The target was a response regulator from Actinomycetota.

Target sequence: MSSIPVVDDEPAILRTMGINLRARGYRVQLAANGHQALASAERYPPDVVVLDLGLPDMDGIEVIRRLRLRTEVPIIILSARTAESEKVTALDAGGNDYVSKPCGMDELMARVRAALRAQATAGREGVVETADFSVDLAARRVRRGEGDLHLTSTEWRIVELLARHPGELVTQRELLDHVWGLKDVKTNYLRVFMVAIRRKLEPDPAHPRYFVTEPGSGIRFVPEGVNARTVKP

Starting minibinder: SESEKRLKQIEKFLKMIMEDLQYDFSGNTPEEKIEWLEATIENLKELIEKYKKEGKPENEKIIKLLEKYLKKVEAQ

In silico complex, binder last:
């Protein structure tokens, strides 16, 4: 069941959208302001956000930016603002669709369905599966079964880079550049994070199947798992 | 400018250190936290020494920023 937070300061609009979206089988969270929207999104991870920019407590553009710190799901912007520069600003901040008010309910529902289709396509392309865990690049989550694994920000950035290049060697330099943007960071710093990543994700961290060190070179993420029968003659 | 670029790179690095430090590490072992702290302190000290050896006046802001965050990490 797809979760759709609706953010608008007008109670009648929230009520009408809630009724129509729930009638179509969606789970809906109603937020009357930006603070409520951000708190709701943390508690109930969204699949699509419907967001009015004219909020009483904060700039709707700032809500978009804060959502983008935690999610890549589609954001449909509803706004009475007609200036092209405001539309561009909202889309550049991370909005996916910009709809002028007033908007018919059938049009809004069609745009929600289109956004859900696009998310489902991107989600499938952005998930790397292993036998023991999955990496969801779009949602920025690592899951084992139905539970999310807790990764620090640095641990996530390492896993993200590796998962975007499955089966490929990622050099120590590439990892340092991606994660910290500083080439002068010592390579043994990376080892500290790899110990924690392997403890969390490997079935046997002492004999990693998925995060394999190529000595002196880098790390290879092997989603199918390396074969333990690789032995010297 | 190059000086502004370098400062932004250092700020990004320090922000990541602080984001990790501000996690309660509940998903990590105490030994992992200790190793992280030791490695982070070592890297900060080496960056400070590198920029001091370059001897450039524009590095003074960067060195002070690194020293500020080194103190924060050492207090842990």
């Amino acid at each position: 069941m797809s979760s759709i937070p609706v953010v608008d300061d007008e109670p009648a609009i929230l009520r009408t959208m809630g009724i129509n979206l729930r009638a179509r089988g969606y789970r809906v969270q109603l937020a009357a302001n930006g603070h409520q929207a951000l708190a709701s999104a943390e508690r109930y991870p969204p699949d699509v956000v419907v967001l009015d920019l004219g909020l009483p407590d904060m700039d709707g553009i700032e809500v978009i930016r804060r959502l983008r710190l935690r999610t890549e799901v589609p954001i449909i912007i509803l706004s009475a603002r007609t200036a092209e520069s405001e539309k561009v600003t909202a889309l550049d901040a991370g909005g996916n669709d910009y709809v002028s008010k007033p908007c018919g309910m059938d049009e809004l529902m069609a745009r929600v369905r289109a956004a859900l289709r696009a998310q489902a396509t991107a989600g499938r392309e952005g998930v790397v599966e292993t036998a023991d865990f999955s990496v969801d690049l779009a949602a920025r989550r690592v899951r084992r079964g139905e539970g999310d694994l807790h990764l620090t920000s640095t641990e996530w950035r390492i896993v993200e880079l590796l998962a975007r290049h499955p089966g490929e060697l990622v050099t120590q330099r590439e990892l340092l550049d991606h994660v910290w943007g500083l080439k002068d960071v010592k390579t043994n710093y990376l080892r500290v994070f790899m110990v924690a990543i392997r403890r969390k994700l490997e079935p046997d961290p002492a004999h990693p199947r998925y995060f394999v060190t190529e000595p002196g070179s880098g790390i290879r993420f092997v989603p199918e798992g390396v074969n333990a029968r690789t032995v010297k003659p | 400018s190059e000086s502004e670029k370098r400062l932004k790179q250092i700020e990004k690095f320090l922000k990541m250190i602080m984001e990790d430090l501000q996690y309660d590490f509940s998903g990590n072992t105490p030994e992992e936290k200790i190793e992280w702290l030791e490695a982070t302190i070592e890297n900060l000290k080496e960056l400070i020494e590198k920029y001091k050896k370059e001897g450039k006046p524009e590095n003074e802001k960067i060195i002070k920023l690194l020293e500020k965050y080194l103190k924060k990490v050492e207090a842990q």

All the structures and binding changes here were computed, not measured at the bench.

## Variant 1

Versus the starting binder, the Asp20→Thr, Glu35→Met and Ala39→Lys variant was predicted to bind far more weakly. On the binder's first helix, Asp20 had hydrogen-bonded to the target's Ser153 and Thr154; on its second, Ala39 had rested against target Tyr189. The variant could not be placed reliably, so lost hydrogen bonds and crowding by lysine were only possible causes.

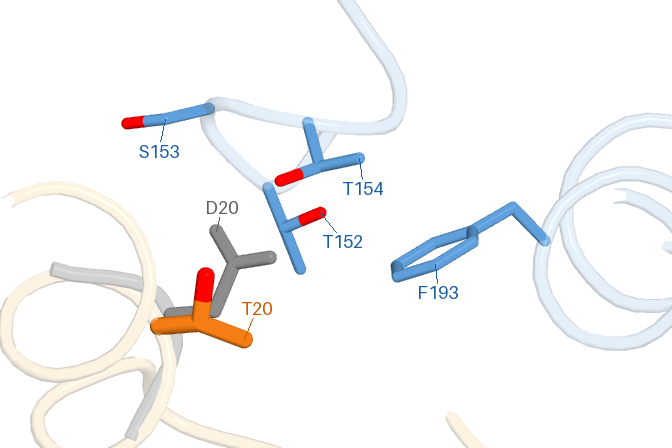
Asp20→Thr laid onto the earlier pose, with the old side chain gray, the new one orange, and target Thr152, Ser153, Thr154 and Phe193 blue. The close-ups each come from a single predicted structure, whose polar contacts are dashed; only those that persist from model to model count as bonds in the text.

## Variant 2

Were Ser26→Asn, Glu32→Lys and Glu42→Asn adopted, the target was expected to be held far more weakly. The two glutamates, both on the second helix, had formed salt bridges with the target's Arg199 and Lys186, respectively. Both bridges disappeared, and Lys32 brought a positive charge near Arg199, suggesting repulsion. Binder Asp20 also lost its bonds to the target backbone.

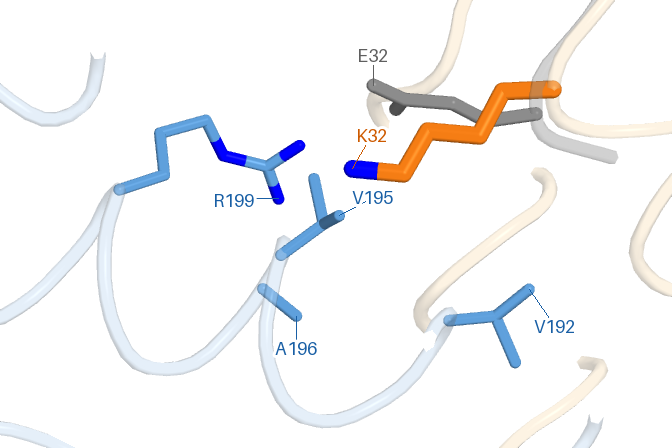
Glu32→Lys near target Val195, Ala196 and Arg199, with the old binder laid onto the new pose.

## Variant 3

When introduced into the starting binder, Phe13→Tyr, Tyr23→Lys and Glu32→Phe greatly impaired predicted binding. Tyr13 kept the phenylalanine's partners, the target's Trp180, Leu182, Val185 and Tyr189. But loop residue 23 let go of target His150 and Thr152, and Phe32 traded a salt bridge for nonpolar contacts, making those two replacements the likelier causes.

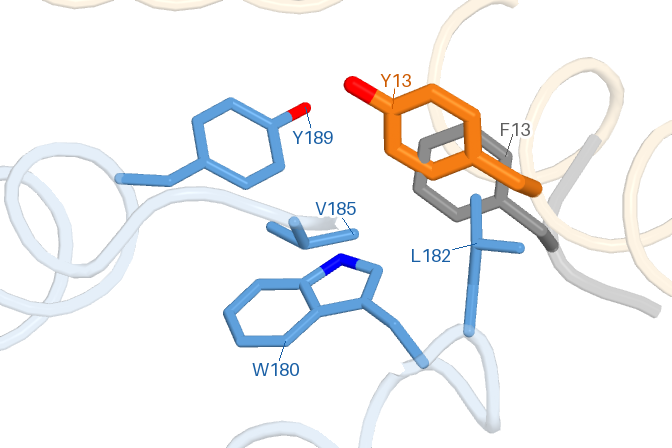
Phe13→Tyr among target Trp180, Leu182, Val185 and Tyr189.

## Variant 4

Against the starting design, the Gln9→Arg and Met16→Leu variant was predicted to be the stronger binder, and it became the current lead. Position 9 only grazed the target either way. Leu16, on the first helix, kept methionine's contacts with target Thr154, Arg157 and Val179, while exchanging Trp180 for Ser153. The less flexible leucine may have suited this patch, although neither replacement was tried alone.

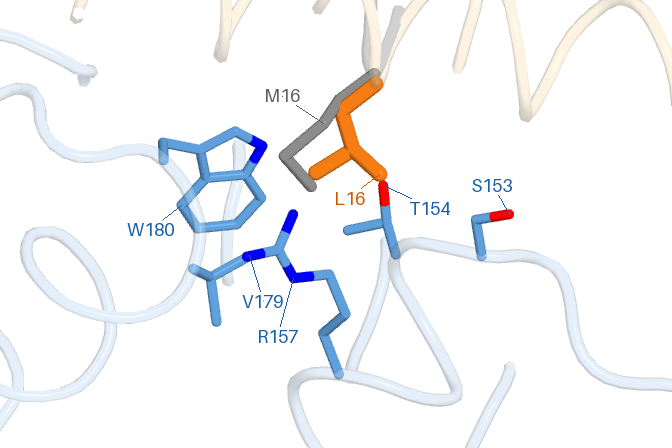
Met16→Leu beside target Ser153, Thr154, Arg157, Val179 and Trp180.

## Variant 5

With Leu16→Ser and Ser26→Thr in place, the target was expected to be held more weakly than by the current lead. Ser16 hydrogen-bonded to target Thr154 and Trp180 but gave up leucine's packing, while position 26 stayed peripheral. The new polar bonds apparently could not repay the loss of buried nonpolar surface.

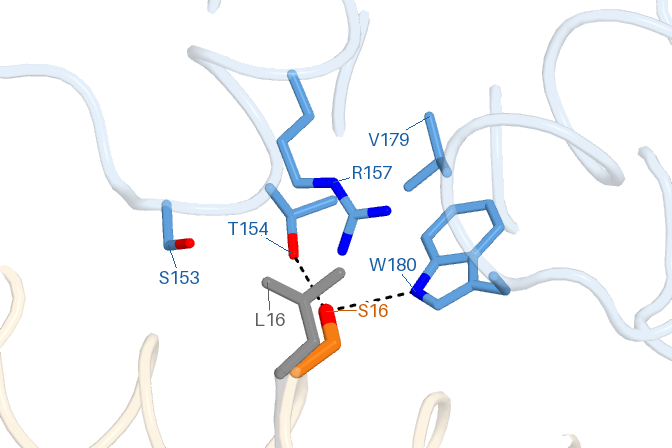
Leu16→Ser near target Thr154, Arg157 and Trp180.

## Variant 6

Introduced together, Leu14→Gly, Phe25→Trp and Gly27→Asp improved predicted binding, and all three joined the current lead. In the binder's loop, Trp25 lay against target Thr152, where phenylalanine had made no lasting contact. Asp27 kept the backbone hydrogen bond to target Arg199 and added a bond to His150. Nearby, binder Tyr23 gained a bond to the backbone of that histidine. Position 14 stayed off the interface, so the better-connected loop seemed the likeliest explanation.

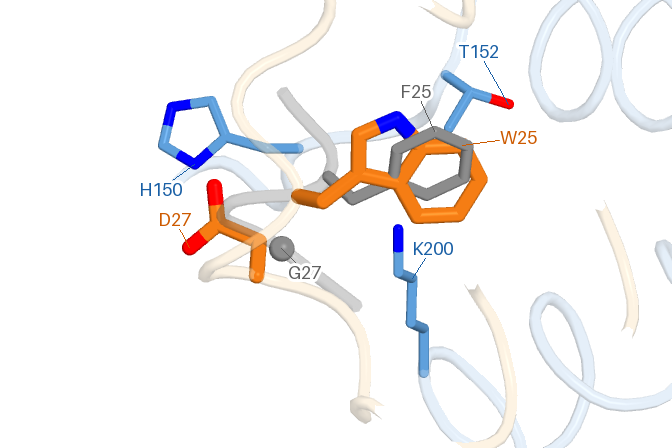
Gly27→Asp and Phe25→Trp with target His150, Thr152 and Lys200.

## Variant 7

Versus the current lead, the Glu46→Ser and Lys72→Ile variant was predicted to bind about equally well, and was not kept. Ser46 lost the salt bridge to target Lys186, but binder Glu42, one helical turn away, formed one instead and may have compensated. Position 72, on the third helix, had no lasting target contact either way.

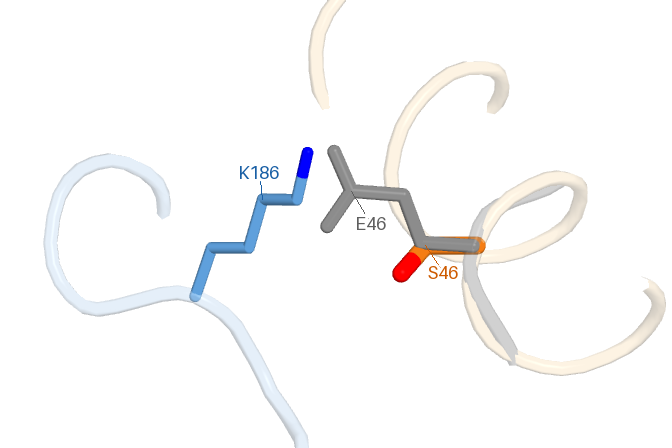
Glu46→Ser beside target Lys186.

## Variant 8

Had Arg9→Trp, Ile10→Val and Glu42→Met been adopted, the predicted hold on the target would have weakened. Trp9 gained packing against target Gly181 and Leu182, but Val10, one carbon smaller than isoleucine, no longer reached Leu182. Position 42 still only brushed target Asn188. The shortened side chain at position 10 may have mattered, though with other contacts gained, the explanation remained unclear.

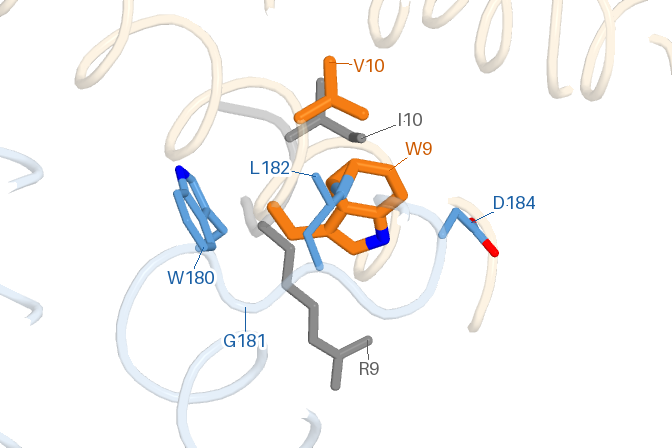
Arg9→Trp and Ile10→Val near target Gly181 and Leu182.

## Variant 9

Placed in the current lead, Glu11→Lys and Glu46→Ser had essentially no effect on predicted binding, and neither was retained. Position 11 stayed clear of the target. Ser46 again gave up the bridge to target Lys186, and this time binder Glu42 merely leaned on that lysine, suggesting that a salt bridge there was dispensable.

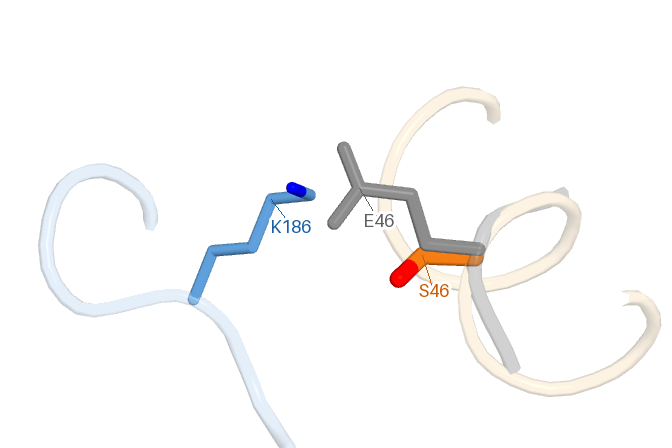
Glu46→Ser with target Lys186.

## Variant 10

Compared with the current lead, the Asp20→Asn and Trp25→Asn variant was modelled as a far weaker binder. Asparagine is about the size of aspartate, yet Asn20 lost the hydrogen bonds to target Ser153 and Thr154. Those residues begin a helix, where exposed backbone NH groups generally welcome a negative charge, so the carboxylate probably mattered. Asn25 also lost tryptophan's contact with target Thr152.

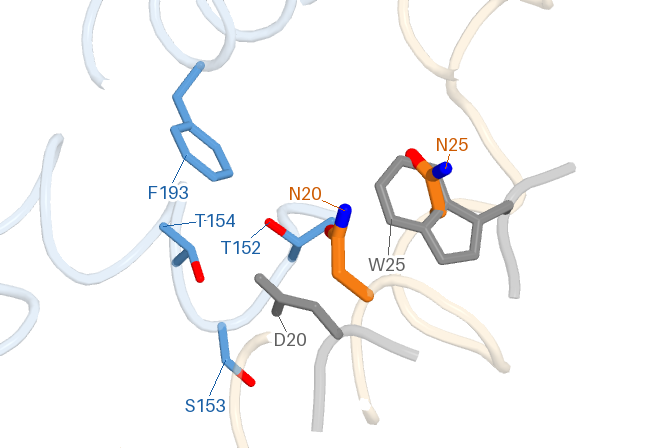
Asp20→Asn and Trp25→Asn near target Thr152, Ser153 and Thr154.

## Variant 11

Were Arg9→Gln, Leu16→Asp and Asp20→Gln adopted, a far looser hold on the target was predicted. Gln9 bonded to the backbone of target Gly181, and Asp16 formed a salt bridge with target Arg157. However, leucine's contacts were largely lost, and Gln20 made none of aspartate's hydrogen bonds. Those losses presumably outweighed the new pairings.

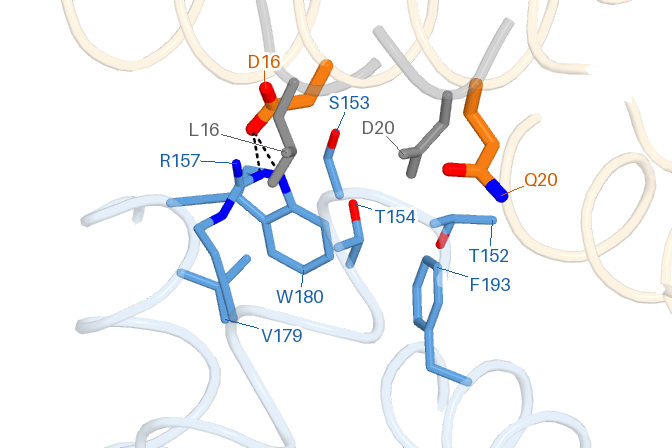
Leu16→Asp and Asp20→Gln among target Thr152, Ser153, Thr154, Arg157 and Trp180.

## Variant 12

When introduced into the current lead, Tyr23→Asn, Trp25→Asn and Glu32→Met sharply impaired computed binding. Without its two aromatic side chains, the binder's loop lost hydrogen bonds to target His150 and Lys200, along with its packing against Thr152. Met32 still touched target Ala196 and Arg199 but had no charge for a salt bridge. Either loss could have contributed.

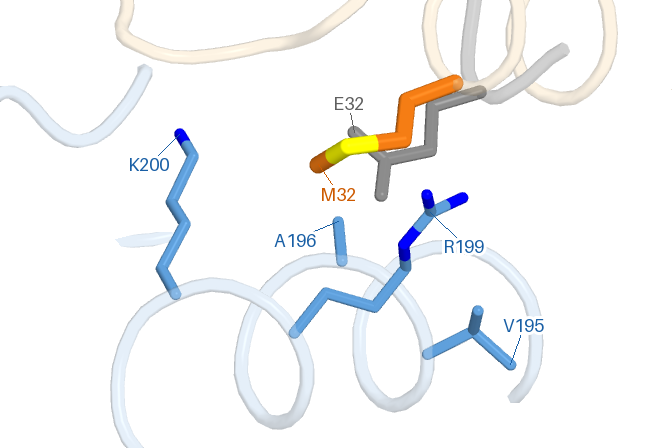
Glu32→Met beside target Ala196 and Arg199.

## Variant 13

Versus the current lead, the Phe13→Leu, Glu32→Tyr and Leu47→Ile variant was predicted to be much the weaker binder. Of phenylalanine's target partners, the smaller Leu13 kept only Trp180. Tyr32 left target Arg199 for Glu155, and Ile47 settled against target Leu182. The binder shifted and its Asp27 lost its hydrogen bonds, perhaps because two anchoring positions had changed at once.

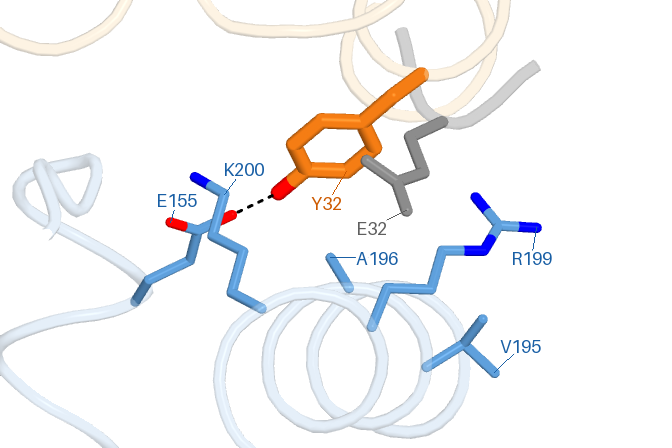
Glu32→Tyr near target Glu155, Ala196 and Arg199.

## Variant 14

With Leu16→Val, Glu32→Gly and Glu46→Arg, the target was expected to be held far more weakly than by the current lead. Val16 still met target Thr154 and Arg157, and Arg46 swapped a salt bridge for a bond to the backbone of target Asp184. Gly32, having no side chain, scarcely reached target Arg199, and binder Asp27 lost its bond there too. Releasing that arginine was a plausible cause.

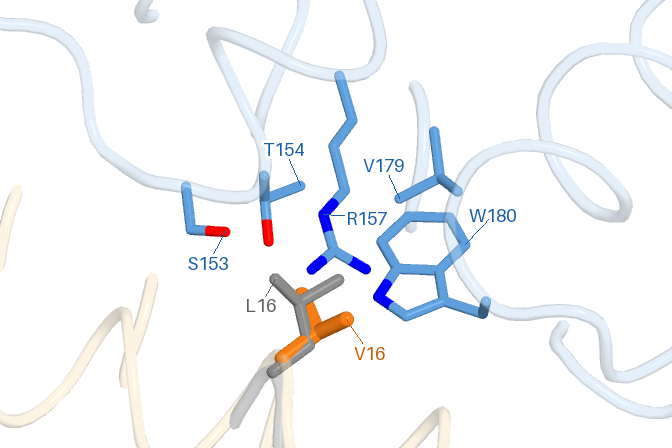
Leu16→Val beside target Thr154, Arg157 and Trp180.

## Variant 15

Brought into the current lead, Lys12→Tyr, Phe13→Glu and Glu32→Met severely impaired predicted binding. Lys12 had bonded to the backbone of target His178, Phe13 had occupied a hydrophobic patch, and Glu32 had paired with target Arg199. No dependable arrangement of the complex emerged, so the new contacts were unknown, but burying a charge at position 13 would likely have been costly.

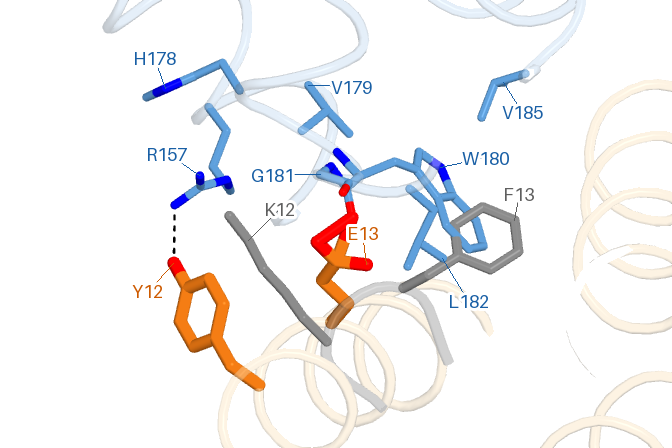
Phe13→Glu and Lys12→Tyr with target His178, Trp180, Leu182 and Val185.

## The final design

The best design overall was variant 6, which carried Gln9→Arg, Leu14→Gly, Met16→Leu, Phe25→Trp and Gly27→Asp. It was predicted to bind better than the starting design, with a confidently modelled interface.

Final sequence: SESEKRLKRIEKFGKLIMEDLQYDWSDNTPEEKIEWLEATIENLKELIEKYKKEGKPENEKIIKLLEKYLKKVEAQ

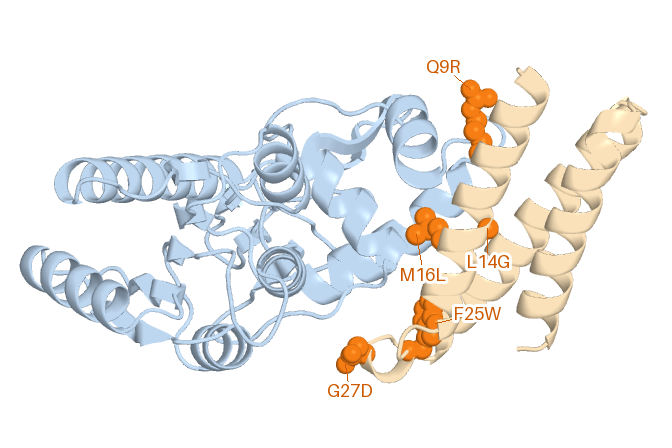
The final complex, with the target pale blue, the binder pale orange, and side chains that differ from the start as orange spheres.

So what did this target want? On the binder's first helix, the predictions favored Ile10 and Phe13 against the hydrophobic surface around target Leu182, leucine at 16, and aspartate at 20 to cap the target helix at Ser153 and Thr154. In the loop, they favored aromatic Tyr23 and Trp25, with Asp27, along target residues His150 to Thr152. On the second helix, they favored acidic Glu32 opposite target Arg199, while binder Trp36 covered target Phe193, and binder Ala39, Thr40 and Asn43 met target Tyr189. The binder's Glu46 appeared optional.

The predictions argued against replacing Asp20 or Glu32, removing the loop's aromatic rings, or putting small or charged side chains at 13 and 16. Those lessons were inferences, since replacements always came in groups, and Phe13 and Tyr23 never changed without Glu32. Still, both predicted improvements left Phe13, Asp20, Tyr23 and Glu32 intact and adjusted the contacts around them.